Client: The target is a phasin domain-containing protein from Methylibium, with this sequence: MAAETPVNLQDILQAFEAWEAVAAEYKRLLQTTASLGADMNWTVMSELIDRMSDARERWLDMSQRYCDEMAQLKFSGSTK

The starting design is a 72-residue minibinder: GLSPAERARQERALRELRRLTDEYFEQMERYYAVIAPGPPLSGEDLDELRRLRRRINRAFQRIVRYRDELLR

Modelled complex:
Amino acid sequence: MAAETPVNLQDILQAFEAWEAVAAEYKRLLQTTASLGADMNWTVMSELIDRMSDARERWLDMSQRYCDEMAQLKFSGSTK
Amino acid sequence: GLSPAERARQERALRELRRLTDEYFEQMERYYAVIAPGPPLSGEDLDELRRLRRRINRAFQRIVRYRDELLR
């Protein structure tokens, strides 16, 4: 019933990279729209914000678990 | 297509979204800088990560609220 998986540094960095990819698309949309004087694509903008939200939640959850494990390292009993 | 008034409104929205987005990115990068070197993390590092998580959450909420206002 305990569905605990250790979170390692690679998992956090992969989650960050996934977030960064969505964020880069979002930033590019804002920059391109402004530069070209184009109509704002509100649907795509809103979808990218939602995807950033999902990636942020996943990353923050992993980060919190990782920090909890770092705080527990003294008494884990299998520190190797 | 866009009228001058509609274009001015859109330009203002783009400028504000970019400002909010830059703030969000800055906090995320600071968070990454603390965590990416790996263990050990000091108590001070853990406290800073907690503070940055709060700032990141607040900065992102501002983007979401502004999007909702723009879309209605």
């Amino acid at each position: 019933m305990a569905a605990e998986t250790p979170v390692n540094l690679q998992d956090i960095l992969q989650a960050f990279e996934a977030w960064e990819a969505v964020a880069a698309e979002y930033k590019r949309l804002l920059q391109t729209t402004a530069s070209l004087g184009a109509d704002m694509n509100w649907t795509v903008m809103s979808e990218l914000i939602d995807r950033m939200s999902d990636a942020r939640e996943r990353w923050l959850d992993m980060s919190q678990r990782y920090c909890d494990e770092m705080a527990q390292l003294k008494f884990s009993g299998s520190t190797k | 297509g866009l009228s001058p008034a509609e274009r001015a409104r859109q330009e203002r929205a783009l400028r504000e979204l970019r400002r909010l987005t830059d703030e969000y990115f800055e906090q995320m990068e600071r968070y990454y800088a603390v965590i990416a070197p790996g263990p050990p993390l000091s108590g001070e590092d853990l406290d800073e990560l907690r503070r940055l998580r709060r700032r990141i959450n607040r900065a992102f909420q501002r983007i979401v609220r502004y999007r909702d206002e723009l879309l209605r």

What does the site look like?

Consultant: It is long and mostly helical. The binder's first helix runs from the target's loop at A38 to M40, past L30, to an aromatic stretch including Y26, W19, F16 and W59. The second helix returns along target L60, R56, I49 and W42. Every structure and outcome here is computed, and none has experimental confirmation.

Client: Binder P39, in the loop between the helices, only grazes target Y66 and M70. Would binding be better or worse after P39K?

Consultant: Neither; it is predicted to be similar. The lysine finds no lasting partner, and the proline's light contact seems dispensable. The starting sequence remains the working design, which changes only when a variant improves on it.

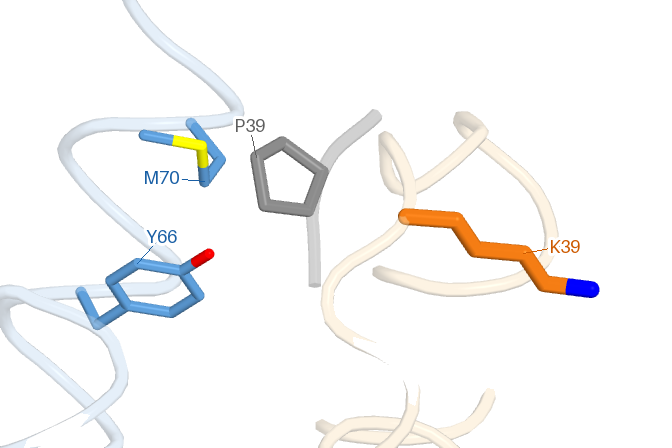
P39K beside target Y66 and M70, with the old side chain gray, the new one orange and target residues blue. Throughout, dashed lines are the polar contacts of just the one model drawn; the text goes by what most predictions agree on, which may be fewer bonds.

Client: Binder R67, in the second helix, lies against target M45 and I49, hydrogen-bonds to S46 and forms a salt bridge with D50. Would R67G compromise the binder's hold?

Consultant: Yes, the predicted hold weakens, so R67 stays. Glycine keeps none of those contacts, and binder F60 and I63 also lose target I49. The arginine probably anchors this end, though glycine's flexibility may also unsettle the helix.

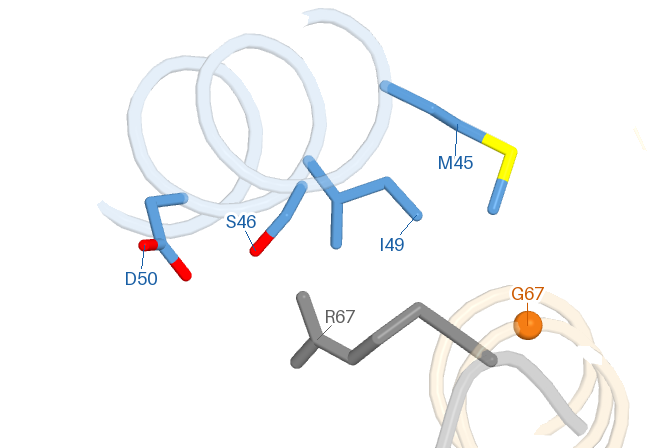
R67G with target M45, S46, I49 and D50.

Client: Near the end of that helix, binder L70 rests on target W42. Is the L70N variant worse at binding than the working design?

Consultant: No, they are predicted to be comparable. The asparagine makes no steady contact and binder R67 leaves target M45, but binder L17 reaches target W42 and binder I56 reaches target L60. That new packing may offset the loss.

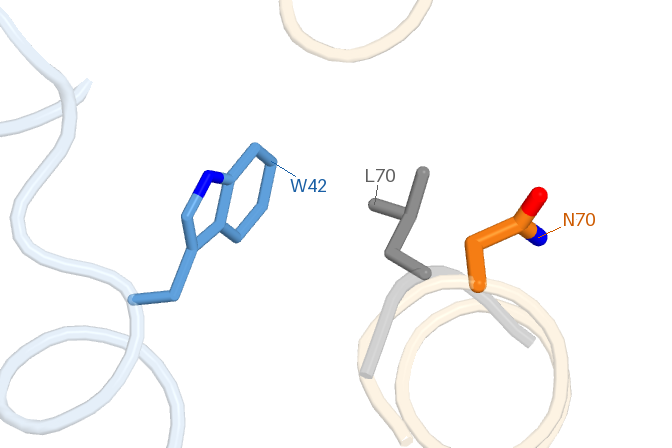
L70N with target W42.

Client: Binder Q10, in the first helix, hydrogen-bonds to the backbone of target A38 and M40 and sits against D39 and M40. Is Q10T predicted to be an improvement?

Consultant: No, roughly equal. The shorter threonine only brushes that loop and target W42, while binder L41 gains target M70. The glutamine's hydrogen bonds appear to add little, perhaps because water can satisfy the same backbone groups.

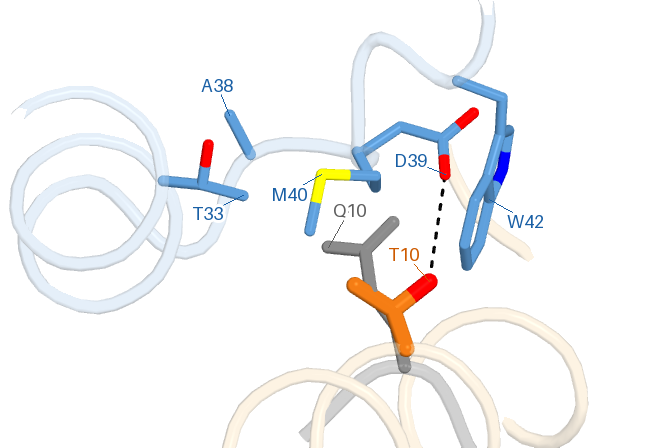
Q10T with target T33, A38, D39, M40 and W42.

Client: Does Q10Y, putting an aromatic ring in place of that same loop-binding glutamine, enhance binding?

Consultant: No, predicted binding is essentially unaltered. The tyrosine settles on target W42 instead. Other contacts shift, with binder T21 gaining target K27 and losing its hydrogen bond to target Y26. Gains and losses plausibly cancel.

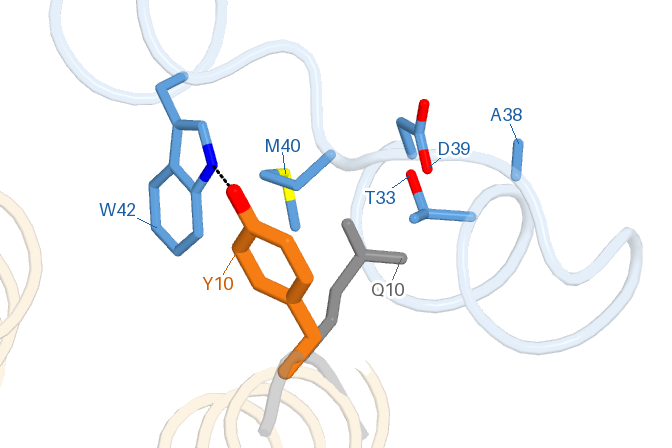
Q10Y with target T33, A38, D39, M40 and W42.

Client: Binder R53, in the second helix, leans on target L60. Would the binder do better or worse after R53L?

Consultant: Neither; binding is expected to be similar. Leucine touches target W59, L60, S63 and Q64, but binder I56 loses target R56 and binder F60 loses target I49. Broader local packing may come at the expense of the fit farther along the helix.

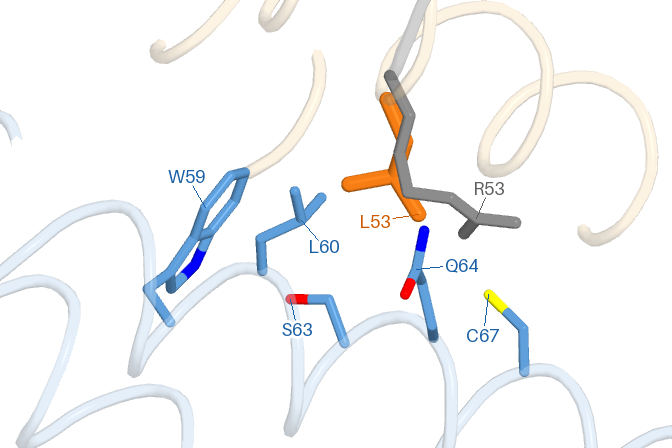
R53L with target W59, L60, S63, Q64 and C67.

Client: In the binder's connecting loop, L41 lies against target Y66. Would L41I loosen the hold?

Consultant: Unlikely; the modelled hold stays about the same. Isoleucine still meets target Y66, and its backbone adds a hydrogen bond to target K74. Either hydrophobic shape seems to serve.

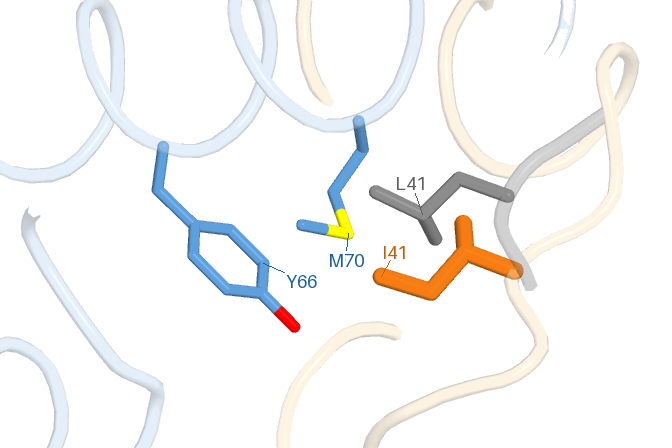
L41I with target Y66 and M70.

Client: Binder L14, in the first helix, nestles among target L30, T33, A34 and M40. Is the L14Y variant worse than the working design?

Consultant: Yes, it is predicted to bind worse. Tyrosine keeps those partners except T33, and binder R67 loses both target M45 and its salt bridge to target D50. The bulky ring may shift how the helices sit, disturbing contacts beyond its own.

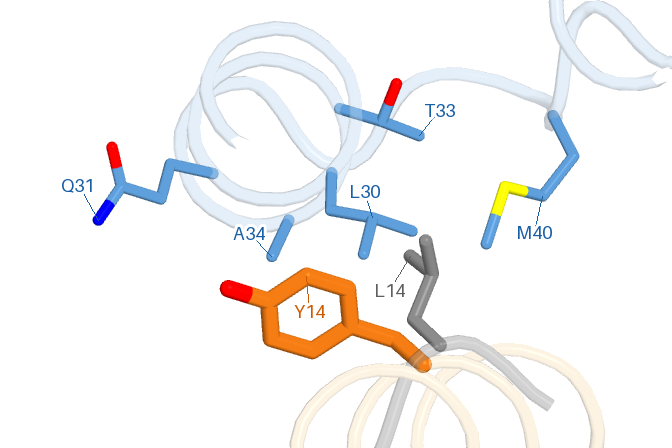
L14Y with target L30, Q31, T33, A34 and M40.

Client: Binder L71, at the tip of the second helix, touches target W42. Is L71R predicted to improve on the working design?

Consultant: No, it is a step backward. Arginine still lies on target W42, but binder R67 loses a hydrogen bond to target S46 and the salt bridge to target D50. Another positive charge one helical turn away may push R67 out of position.

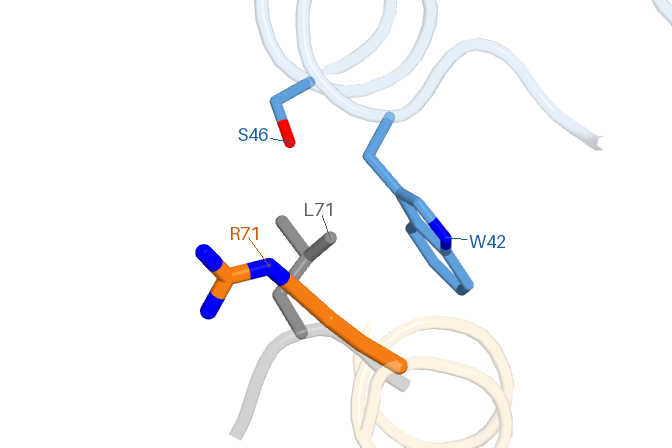
L71R with target W42 and S46.

Client: Earlier in that helix, binder L49 has only a glancing contact with target C67. Does L49Y enhance binding?

Consultant: No, it reduces predicted binding. Tyrosine presses against target S63 and C67 and hydrogen-bonds to the backbone of target S63 and Q64. Binder P39 gains target Y66, while binder I35 loses target I12. Crowding is possible, but the contacts do not clearly explain the decline.

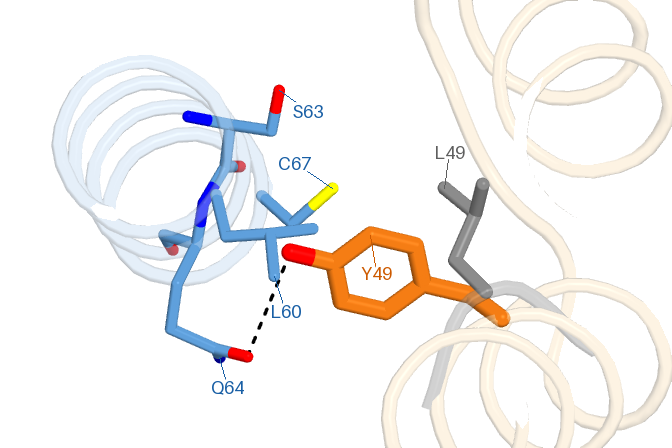
L49Y with target L60, S63, Q64 and C67.

Client: Back at binder L14, among target L30, T33, A34 and M40, would binding be better or worse after L14M?

Consultant: Neither, according to the prediction. Methionine gives up target L30 but keeps the others. Its flexible hydrophobic chain probably adapts to a space that suits tyrosine's rigid ring less well.

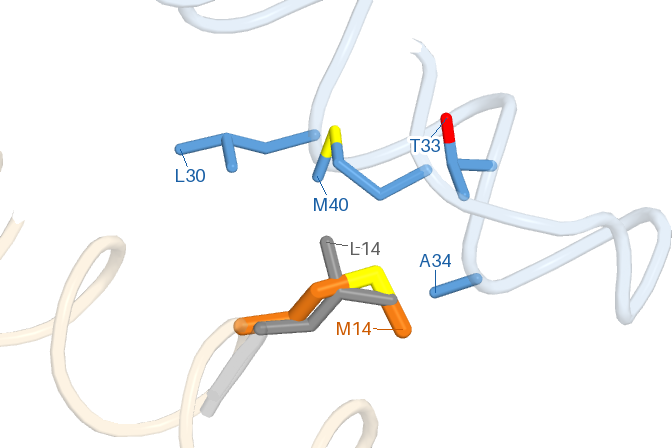
L14M with target L30, T33, A34 and M40.

Client: Binder R7, early in the first helix, just skims target G37. Would R7K compromise the hold?

Consultant: Unlikely; the computed hold is much the same. Lysine skims the same residue, and elsewhere binder I56 gains target L60 while binder Y31 loses its hydrogen bond to target S63. Keeping the charge at a peripheral position probably changes little.

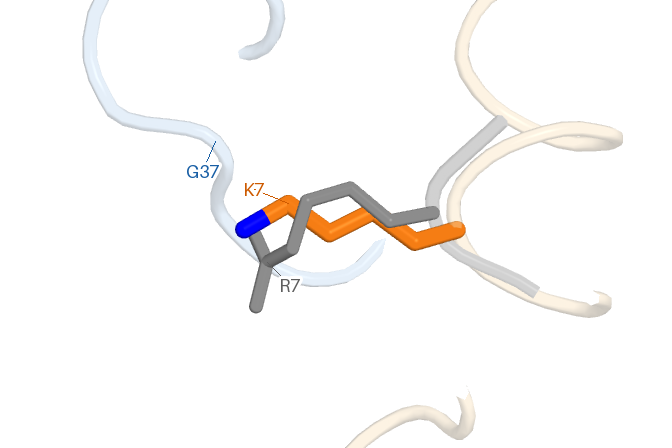
R7K with target G37.

Client: Binder E29, in the first helix, has no lasting contact with the target. Is the E29R variant worse at binding than the working design?

Consultant: No, it is predicted to be better, and it becomes the working design. The arginine has no steady target partner either. Elsewhere, binder R7 forms a salt bridge with target D39, and binder R18 and T21 gain target A34 and K27, respectively. Binder Y24, F25 and M28 lose packing against target R56, W19 and W59. The charge reversal may act indirectly, but these contacts leave the cause open.

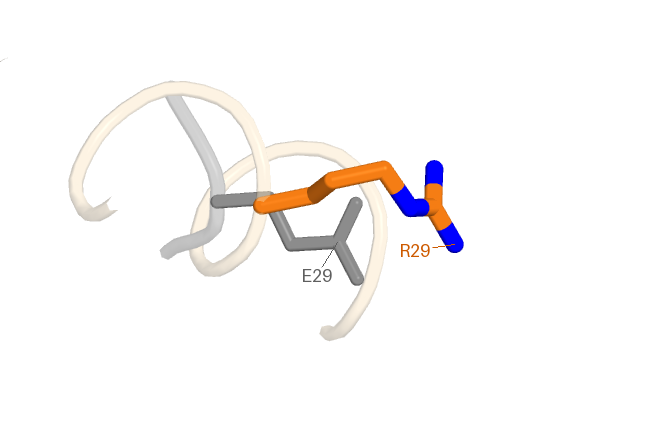
E29R, with no target residue close enough to be drawn.

Client: In this working design, binder Y31 on the first helix rests against target F16 and W59 and hydrogen-bonds to S63. Is Y31H predicted to be an improvement?

Consultant: Yes, an improvement, and it joins E29R in the working design. Histidine leaves target F16 but stays against W59 and hydrogen-bonds to both W59 and S63. Binder Y24, F25 and M28 recover their lost packing, although the R7 salt bridge and R18's packing disappear. A smaller ring with polar nitrogens probably fits this partly polar spot better and lets its neighbours settle.

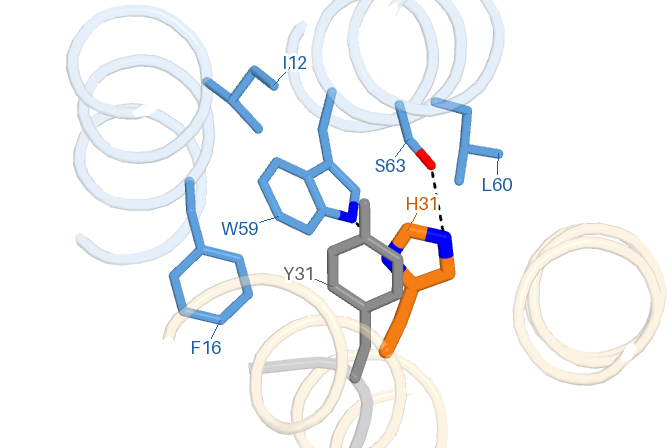
Y31H with target I12, F16, W59, L60 and S63.

Client: Binder R18, midway along the first helix, now only brushes target L30 and Q31. Does R18K enhance binding?

Consultant: No, modelled binding is about the same. Lysine retains just a faint contact with target L30, suggesting that either long, positive side chain suits this edge of the interface.

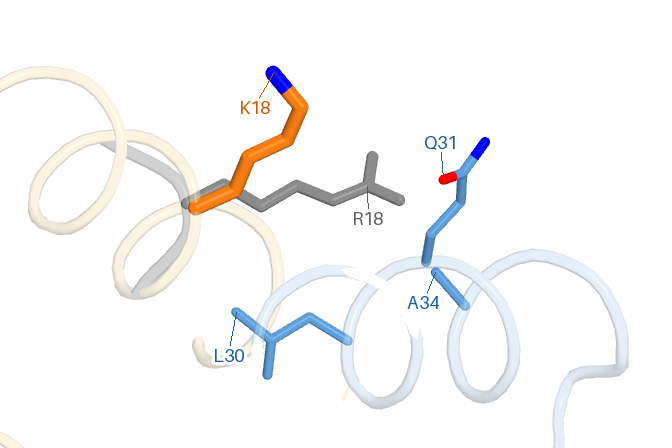
R18K with target L30, Q31 and A34.

Client: A turn farther on, binder T21 touches target Y26 and hydrogen-bonds to it. Would binding be better or worse after T21M?

Consultant: Neither; the prediction is similar. Methionine loses the hydrogen bond but extends from target Y26 to I49 and M52. Nearby, binder L14 trades target T33 and A34 for W42, and binder L17 trades target L30 for M45. The substitution seems to redistribute packing without a net benefit.

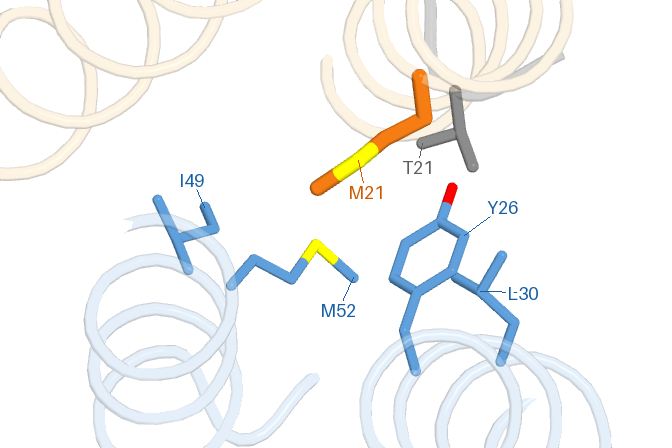
T21M with target Y26, L30, I49 and M52.

Client: Binder Q10 still lies along target D39 and M40, bonding to the backbone of A38 and M40. Would Q10R weaken the hold?

Consultant: Unlikely; the expected hold hardly changes. Arginine hydrogen-bonds to the backbone of target T33 and A38 and rests on G37, while some packing elsewhere is lost, including binder L2 against target D39. With threonine and tyrosine also tolerated, no particular bonding pattern seems necessary here.

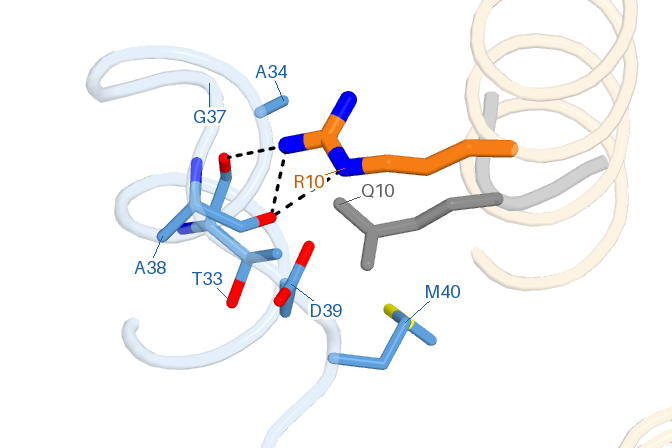
Q10R with target T33, A34, G37, A38, D39 and M40.

Client: Binder G43, at the start of the second helix, scarcely reaches target K74. Is the G43N variant worse than the working design?

Consultant: No, their predicted binding is comparable. Both the asparagine and the backbone of binder L41 hydrogen-bond to target K74. Bonds to a flexible lysine at the rim may do little more than replace bonds to water, and G43 stays.

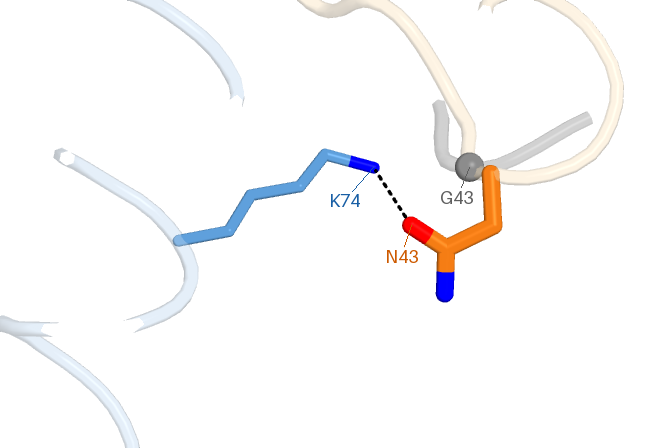
G43N with target K74.

Client: Which design comes out best overall?

Consultant: The one carrying E29R and Y31H, which has a confidently modelled interface and is predicted to bind better than the start: GLSPAERARQERALRELRRLTDEYFEQMRRHYAVIAPGPPLSGEDLDELRRLRRRINRAFQRIVRYRDELLR

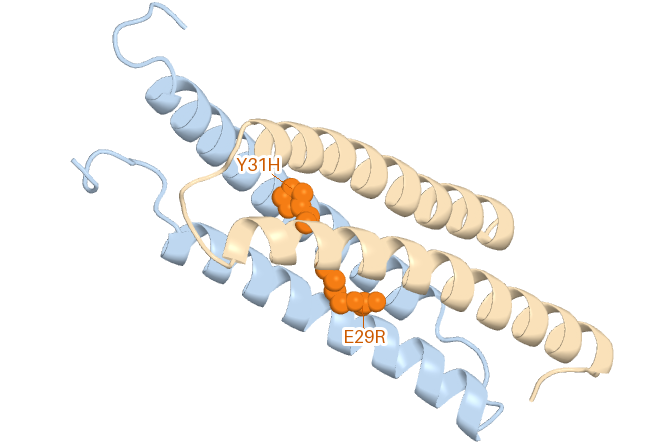
The final complex, with the target pale blue, the binder pale orange and the E29R and Y31H side chains as orange spheres.

Client: What does this target want from a binder?

Consultant: The predictions favor a long hydrophobic face with well-placed polar anchors. At binder position 67, they favor an arginine able to reach target S46 and D50. Its salt bridge disappears with R67G, L14Y and L71R, all predicted to bind worse. At binder position 31, they prefer histidine to tyrosine beside target W59 and S63. Binder position 14 suits leucine or methionine, and position 29 does better with arginine than glutamate, for reasons the contacts leave unclear.

Between the anchors, binder Y24, F25, M28 and Y32 cover the aromatic patch of target F16, W19 and W59, while binder F60 and I63 cover target I49. These look like the core of the interface, although no variant tests them directly.

The predictions argue against tyrosine at binder positions 14 and 49, glycine at 67 and arginine in place of leucine at 71. Binder position 10 accepts varied side chains, and extra contacts at 21, 41, 43 and 53 bring no clear gain. What they appear to favor is a side chain that fits its own spot while leaving the anchors and the central packing in place.